Designing a minibinder against a profilin-like protein from Veneridae

An arginine stood out on one helix of the target, placed where both helices of the starting binder could reach it. The target was a profilin-like protein, or possibly one domain of it, from the clam family Veneridae, and the binder had 67 residues.

Target: MNGLGWYHEGSILATGLDSAGNMRMSWDDHIKELQKRGADEACICGHDGNMWAKSAGFNASQREIATVIKAAKDEPISDDEKLELDKVPFMKIDSLKGEHTGCNLVSKNSGEKVFCCVACSNKAVVFVTKTGQHQRKAVGICEYQVKYLKDAGY

Starting binder: NIIERRIAELRARLEVLEDIMRERDLAQLEGGEPETEEDKEINDEEEEIYDTLYDLGLEAEEIKEQQ

A model of the two together, with the target as the first chain:
């Protein structure tokens, strides 16, 4: 199965359509849309933790992302793994309750707390962070993106 | 134990609130509909629940480390 998802590599063609009428946006465009909808930082990656796109301030390593994805799937984390993003420790506070596999995390730092929602589609994982008032709105933003990806075959 | 019971109660309340808000979040994200006062009240309660879950989570970790 090739061809359909590859139209998002680099420049969008002048026509902008694939045979299914999908994938008019690059992965970077998806990140921009997440931030427009209220995400402070965001990342879309594969289930192995390889980032497909991220916002400028999302500075987690692939190893950190992979460990958080294990937490999102309720998989055990070994004693030598740390639940961190950009070296900041996080606590998983609950699992997502909707139809999406995922979890919510809050940073364990002394300053302003960072809320992170992580949700999985079939092929992708979406991270959305928010600080400040009503941080939990990261959940709606994240679940909306995952639903969009699932509906598009991702 | 008492902490685990409280956590479970808060997660159950949070699930109810999140179910209510899921459709409203979608309308606001897609349609640009303004938040209502009821939306703000629910968002405030959810935020309080998350803050409490964080504190209980820290307490649970401290008790486990002492054992």

That arginine was Arg136, and it formed salt bridges with the binder's Asp25 and Glu46. The binder's first helix also lay against the target's Ile141 and Tyr144, while its second crossed strands carrying Met91, Ile93 and Val106. Every structure and binding effect here was computed, not measured. Each variant was built on the best design so far, the reference, and compared with it.

1. Predicted affinity following L29S turned out far lower. Leu29, on the binder's first helix, had rested against the target's Arg37, Ile141 and Tyr144, with a backbone hydrogen bond to Arg37. With serine, the binder could not be placed reliably. A small polar side chain probably left this largely hydrophobic patch uncovered.

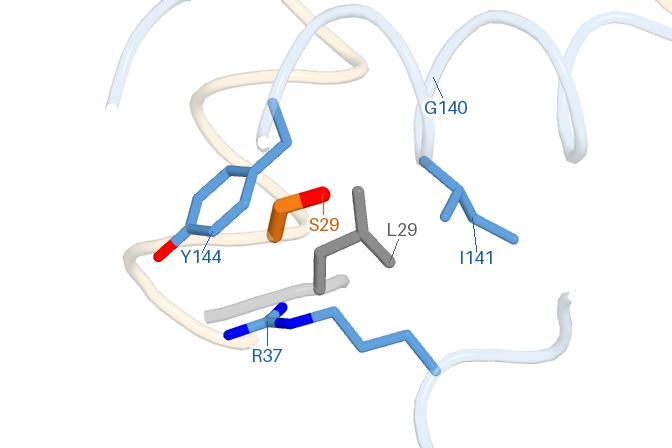
L29S beside the target's Arg37, Ile141 and Tyr144, with the old side chain gray, the new one orange and target residues blue. Here and below, any dashes link polar atoms that lie close in one sampled model; a bond that most other predictions lack is treated as absent in the text.

2. L29F with E61Y greatly weakened predicted binding, and again no dependable arrangement emerged. Phenylalanine kept position 29 hydrophobic but may have fitted poorly where leucine had sat. On the second helix, tyrosine removed the charge that Glu61 had paired with the target's Lys108. Either substitution could have been responsible.

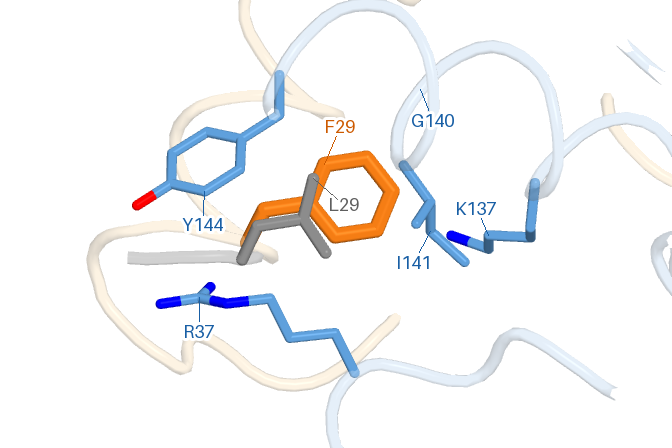
L29F with the target's Arg37, Ile141 and Tyr144.

3. Modeling suggested that, upon R22M and Y54Q, the binder lost much of its affinity. Arg22 had formed a salt bridge with the target's Glu143, and Tyr54 had lain across Met91, Val106, Lys108 and Lys113. The pair removed a charge from one helix and a broad ring from the other. The binder's position became uncertain, and the two effects could not be separated.

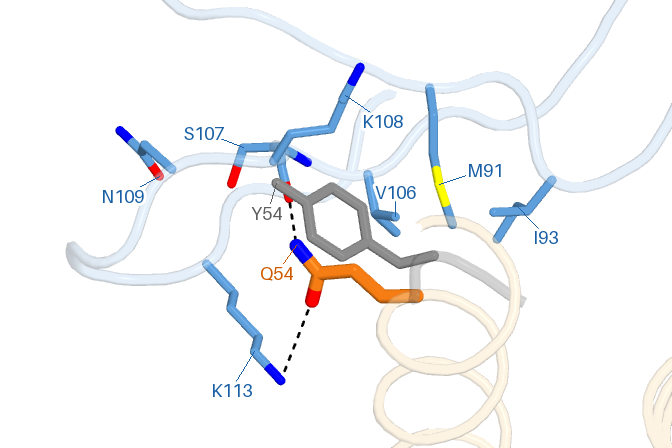
Y54Q among the target's Met91, Val106, Lys108 and Lys113.

4. Computed affinity after L29G was far lower, with no trustworthy model of the complex. Glycine offered no side chain to the target's Arg37, Ile141 and Tyr144, and it also tends to destabilize helices. Together with the serine result, this suggested that the patch needed leucine's nonpolar bulk.

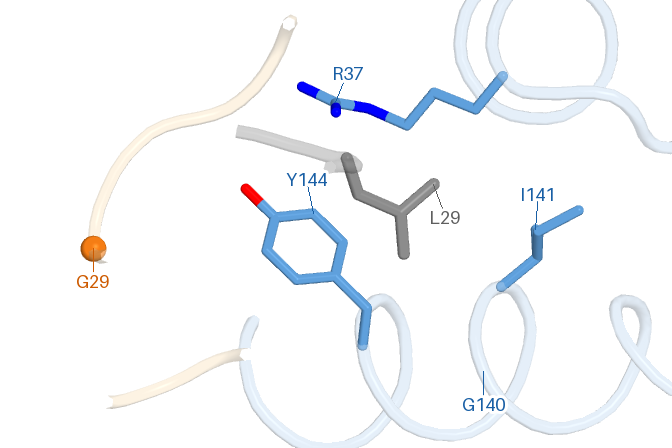
L29G laid onto the earlier design's pose, near the target's Arg37, Ile141 and Tyr144.

5. R11Y with R13M sharply weakened modeled binding and left the binder's placement unresolved. Arg11 had hydrogen-bonded to the backbone of the target's Ile93 and leaned on Asp94, an acidic spot suited to arginine. Arg13 had no lasting contact, so Arg11 seemed the likelier loss, though neither was tested alone.

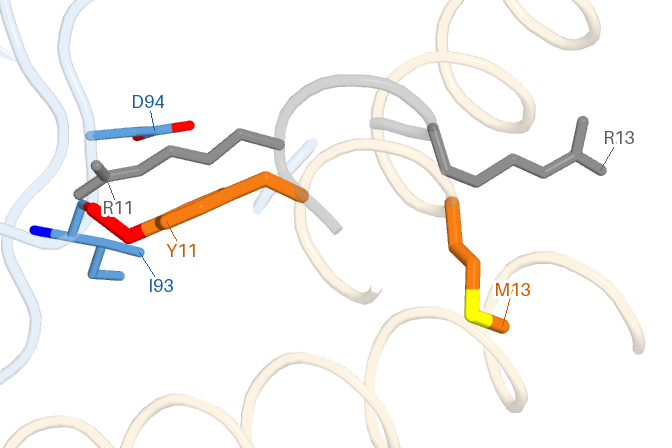
R11Y and R13M, with the target's Ile93 and Asp94.

6. Upon E18Q, the binder was predicted to gain affinity. Glu18, on the first helix, had made no persistent contact, and Gln18 only grazed the target's Asp94 and Asn104. The benefit probably came from removing a negative charge near Asp94 while keeping a polar side chain of similar length. This variant became the reference.

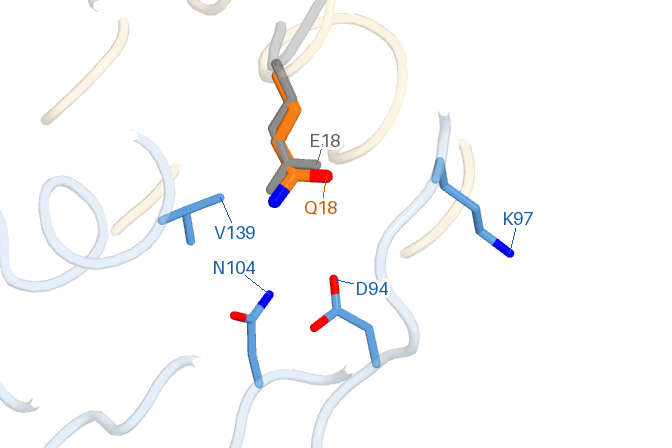
E18Q near the target's Asp94, Lys97, Asn104 and Val139.

7. Predicted affinity following E15A was higher, and the substitution was kept. Both glutamate and alanine sat against the target's loop residue Lys97. Elsewhere, the binder's Leu14 reached Asp94 and Glu47 bonded to the backbone of Gln135, although Glu61 lost its salt bridge with Lys108. A small, helix-favoring residue may have let the binder settle more comfortably.

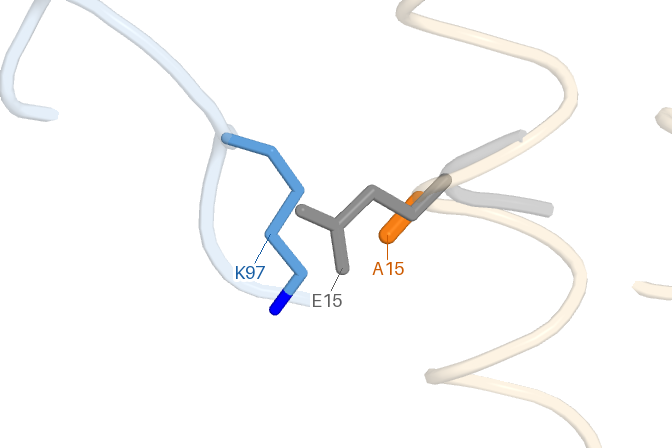
E15A next to the target's Lys97.

8. E35K greatly weakened predicted binding. Glu35, in the loop between the binder's helices, had formed a salt bridge with the target's Lys137, whereas lysine found no stable partner. The binder's Tyr50 also slipped off Arg136. Reversing the charge presumably turned attraction into repulsion at this basic end of the site.

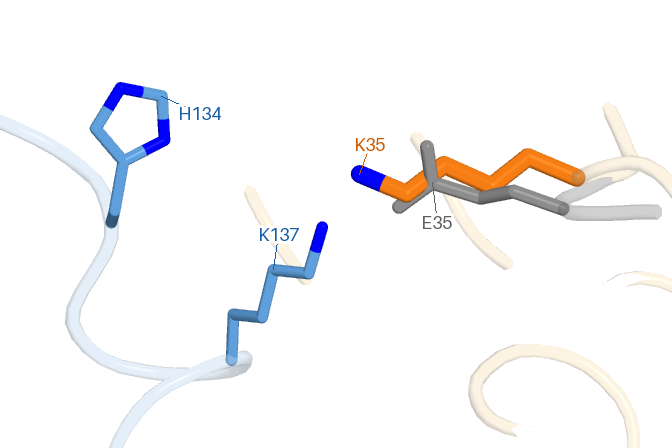
E35K with the target's His134 and Lys137.

9. Modeling suggested that, upon Q18D, the binder lost affinity. Where glutamine had lightly brushed the target's Asp94, Lys97 and Asn104, aspartate gained a salt bridge with Arg136 but brought its charge close to Asp94. Repulsion there apparently outweighed the new pairing, consistent with glutamine also faring better than glutamate.

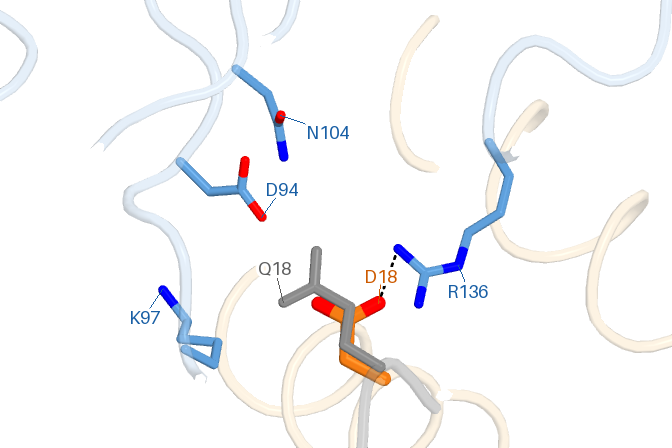
Q18D with the target's Asp94, Lys97, Asn104 and Arg136.

10. Computed affinity with A15I came out lower. Isoleucine touched the target's Lys97 just as alanine had, so the contacts did not explain the drop. Its branched side chain, less comfortable in a helix, may have been the cost. Ala15 stayed.

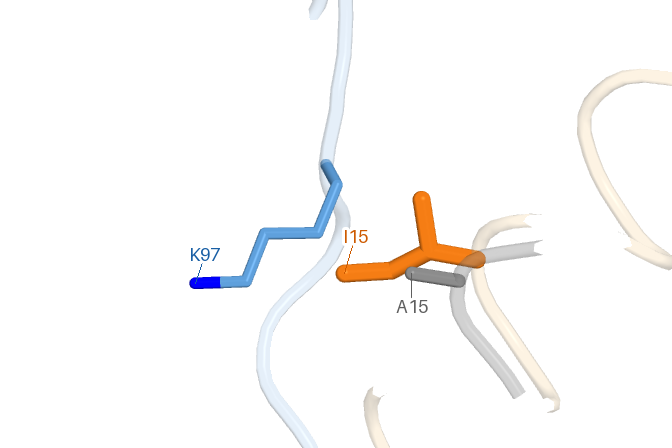
A15I next to the target's Lys97.

11. E46Q with G57L improved predicted binding. On the second helix, Gln46 stayed against the target's Arg136, trading a salt bridge for a hydrogen bond. Gly57 had scarcely reached Met91, whereas leucine covered both Met91 and Ile93. Filling that hydrophobic gap was a plausible source of the gain, though it was not isolated. Both substitutions entered the reference.

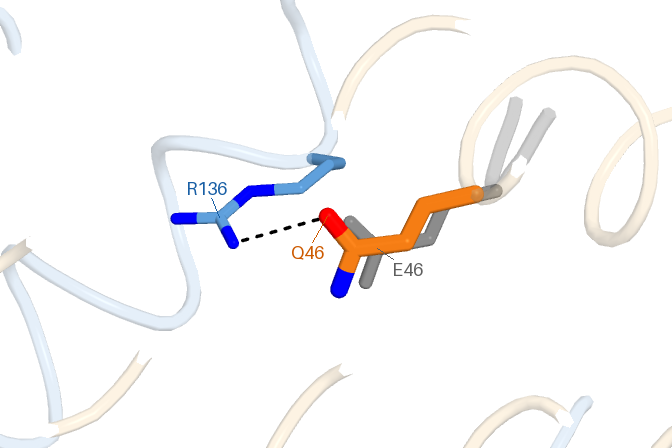
E46Q beside the target's Arg136.

12. Upon D25E and L58M, the modeled binder roughly retained its affinity. Glu25 kept the salt bridge with the target's Arg136 but lost aspartate's contact with Gly140. Met58 settled on Met91 and Lys108, which leucine had only skimmed. Gains and losses may have canceled, and the reference was unchanged.

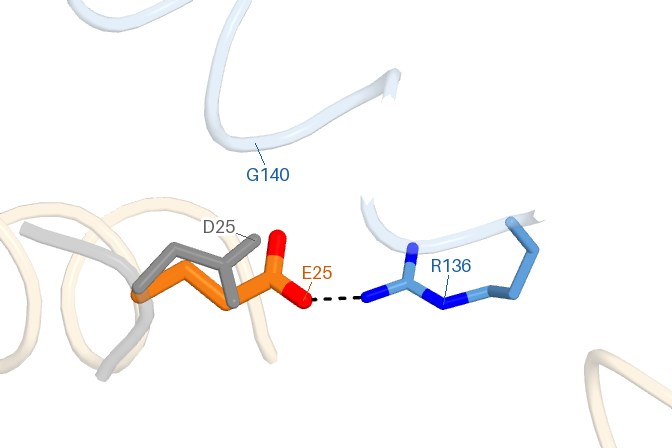
D25E with the target's Arg136 and Gly140.

13. Predicted affinity following L29R and L53T was far lower. Arg29 held none of leucine's contacts with the target's Arg37, Ile141 and Tyr144, and the binder's Leu26 came off Tyr144 too. Thr53 still touched Ile93, as leucine had. Suspicion therefore fell on the positive charge at 29, ill suited to a nonpolar patch bordered by arginine, though threonine may have contributed.

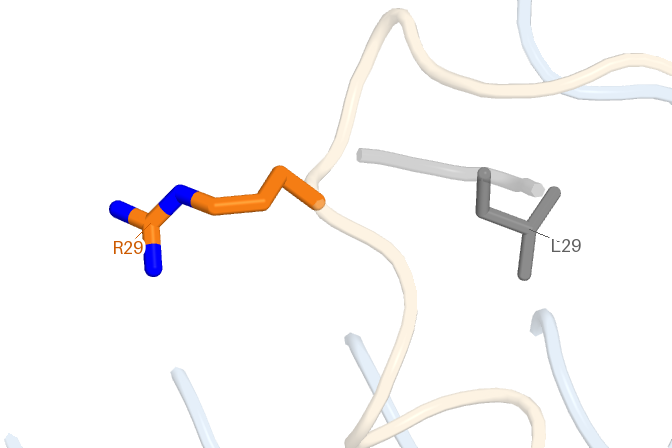
L29R, with the old binder laid onto the new pose and no target residue near enough to draw.

14. N43E with E47D improved computed binding. Asn43 had hydrogen-bonded to the target's Arg136, while Glu43 formed salt bridges with both Arg136 and Lys137. Asp47 preserved glutamate's contacts, including bonds to the backbone of Gln135 and Arg136, and the binder's Met21 now met Arg136 as well. The added charge seemed the likelier benefit, but the substitutions were tested, and carried forward, together.

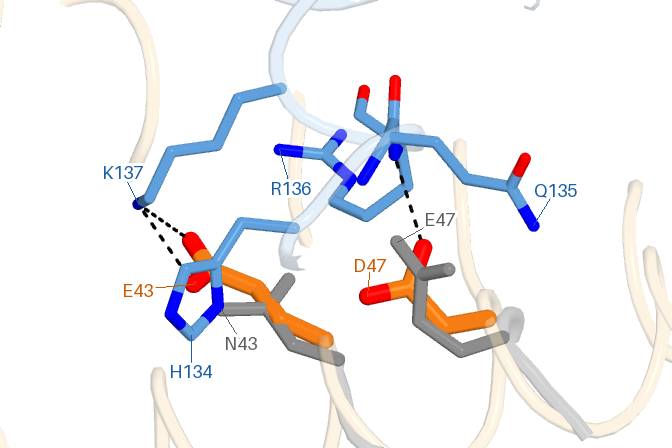
N43E and E47D with the target's His134, Gln135, Arg136 and Lys137.

15. Modeling suggested that, upon E43F, the binder lost affinity. Phenylalanine lay against the target's His134 and Lys137 but could not replace glutamate's salt bridges. The binder's Met21, Asp25 and Gln46 also lost interactions with Arg136. An acid at 43 appeared to help organize the whole group around that arginine.

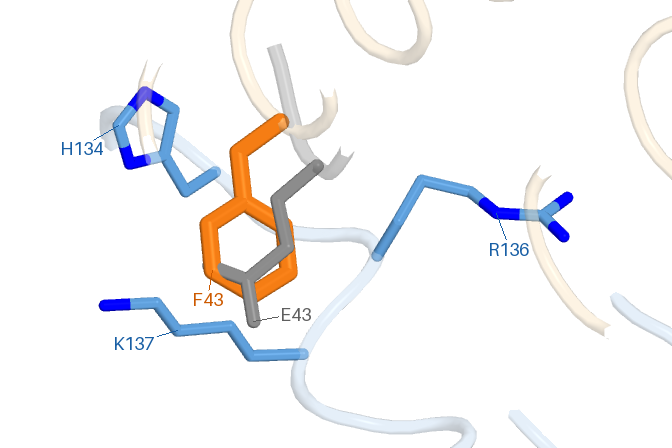
E43F with the target's His134, Arg136 and Lys137.

16. Predicted affinity after A15G and E43D was lower. Gly15 kept only a faint contact with the target's Lys97, and the binder's Arg22 lost its bond to that residue's backbone. Asp43 still paired with Arg136 but no longer with Lys137. A more flexible helix, a shorter acid, or both could have accounted for the decline.

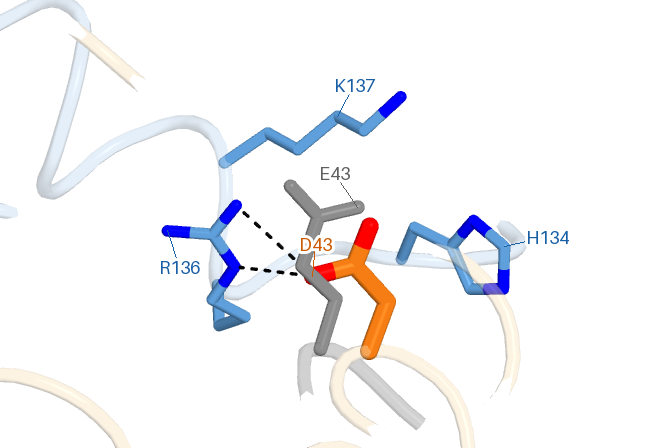
E43D with the target's His134, Arg136 and Lys137.

17. D25M with L57F greatly weakened modeled binding. Met25 still touched the target's Gly140 but gave up the salt bridge with Arg136. Phe57 covered Met91 and Ile93 as leucine had, while the binder's Leu29 lost Ile141. The missing charge was the most visible cause, although crowding by the larger ring could not be excluded.

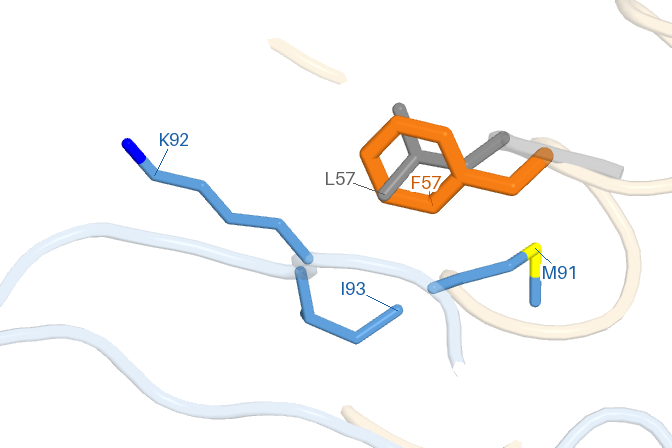
L57F against the target's Met91, Lys92 and Ile93.

18. Upon E30L and Y50K, the binder was predicted to lose affinity. Leu30 rested on the target's Tyr144 much as glutamate had. Tyr50 had spanned Ile93, Phe115 and Arg136 and hydrogen-bonded to Asn104. Lysine kept Phe115 and reached Val106 and Gln135, but let go of the rest. Replacing a ring with a positive charge near Arg136 probably mattered more, though it was not tested alone.

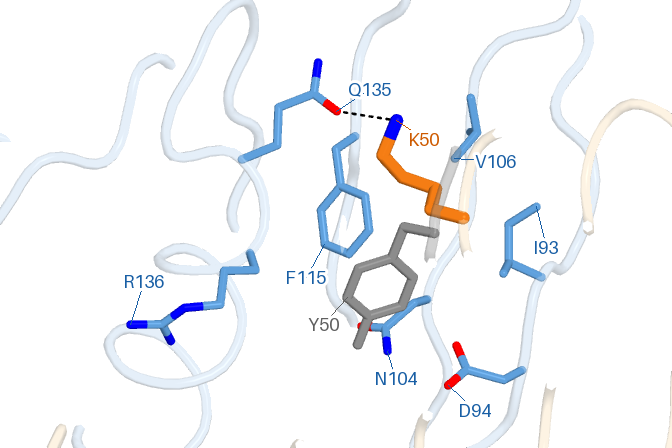
Y50K among the target's Ile93, Asn104, Val106, Phe115, Gln135 and Arg136.

19. Computed affinity following D25E and D51S was far lower. Glu25 again kept the target's Arg136 and lost Gly140, while Ser51 dropped aspartate's hydrogen bond to Gln135. The binder's Gln18 also lost Arg136 and Val139. D25E had been tolerated in variant 12, which pointed toward D51S, but both the accompanying substitution and the reference had differed there.

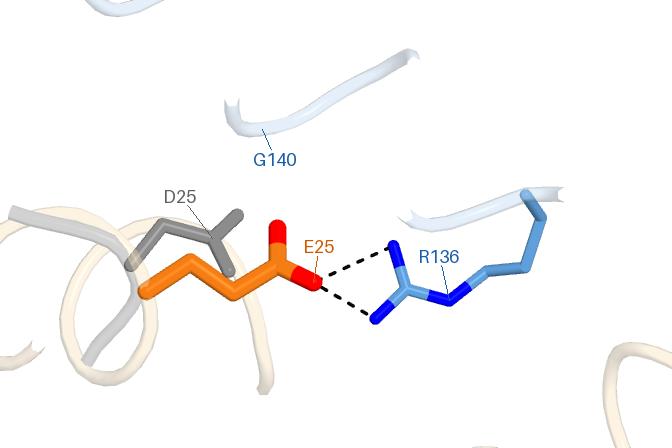
D25E beside the target's Arg136 and Gly140.

The best design overall was variant 14, carrying E15A, E18Q, N43E, E46Q, E47D and G57L. It was predicted to bind far better than the starting design, with a confidently modeled interface.

Final binder: NIIERRIAELRARLAVLQDIMRERDLAQLEGGEPETEEDKEIEDEQDEIYDTLYDLLLEAEEIKEQQ

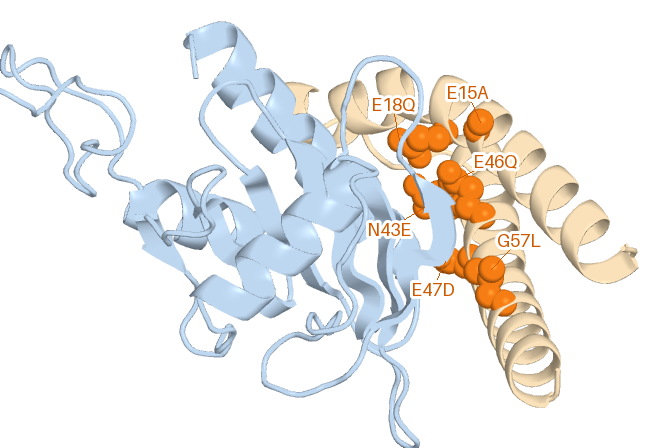
The final complex, with the target pale blue, the binder pale orange and side chains that differ from the start as orange spheres.

The predictions favored a binder that surrounded the target's Arg136 and Lys137 with acidic and polar groups: Asp25, Glu35 and Glu43 for salt bridges, and Gln18, Gln46, Asp47 and Asp51 for hydrogen bonds along that stretch. They also favored covering the nonpolar surfaces on either side, with Leu29 on the target's Ile141 and Tyr144, and Tyr50, Tyr54 and Leu57 over the strands bearing Met91, Ile93, Val106 and Phe115. The binder's Arg11 and Arg22 complemented the target's Asp94 and Glu143, and alanine served best at position 15.

The clearest things to avoid, judging from single substitutions, were a tiny side chain at 29, a positive charge at 35, an acid at 18, isoleucine at 15 and an aromatic ring in place of the acid at 43. The predictions also favored keeping the arginines at 11 and 22, the tyrosines at 50 and 54, and the acids at 25 and 51, though that evidence came only from paired substitutions.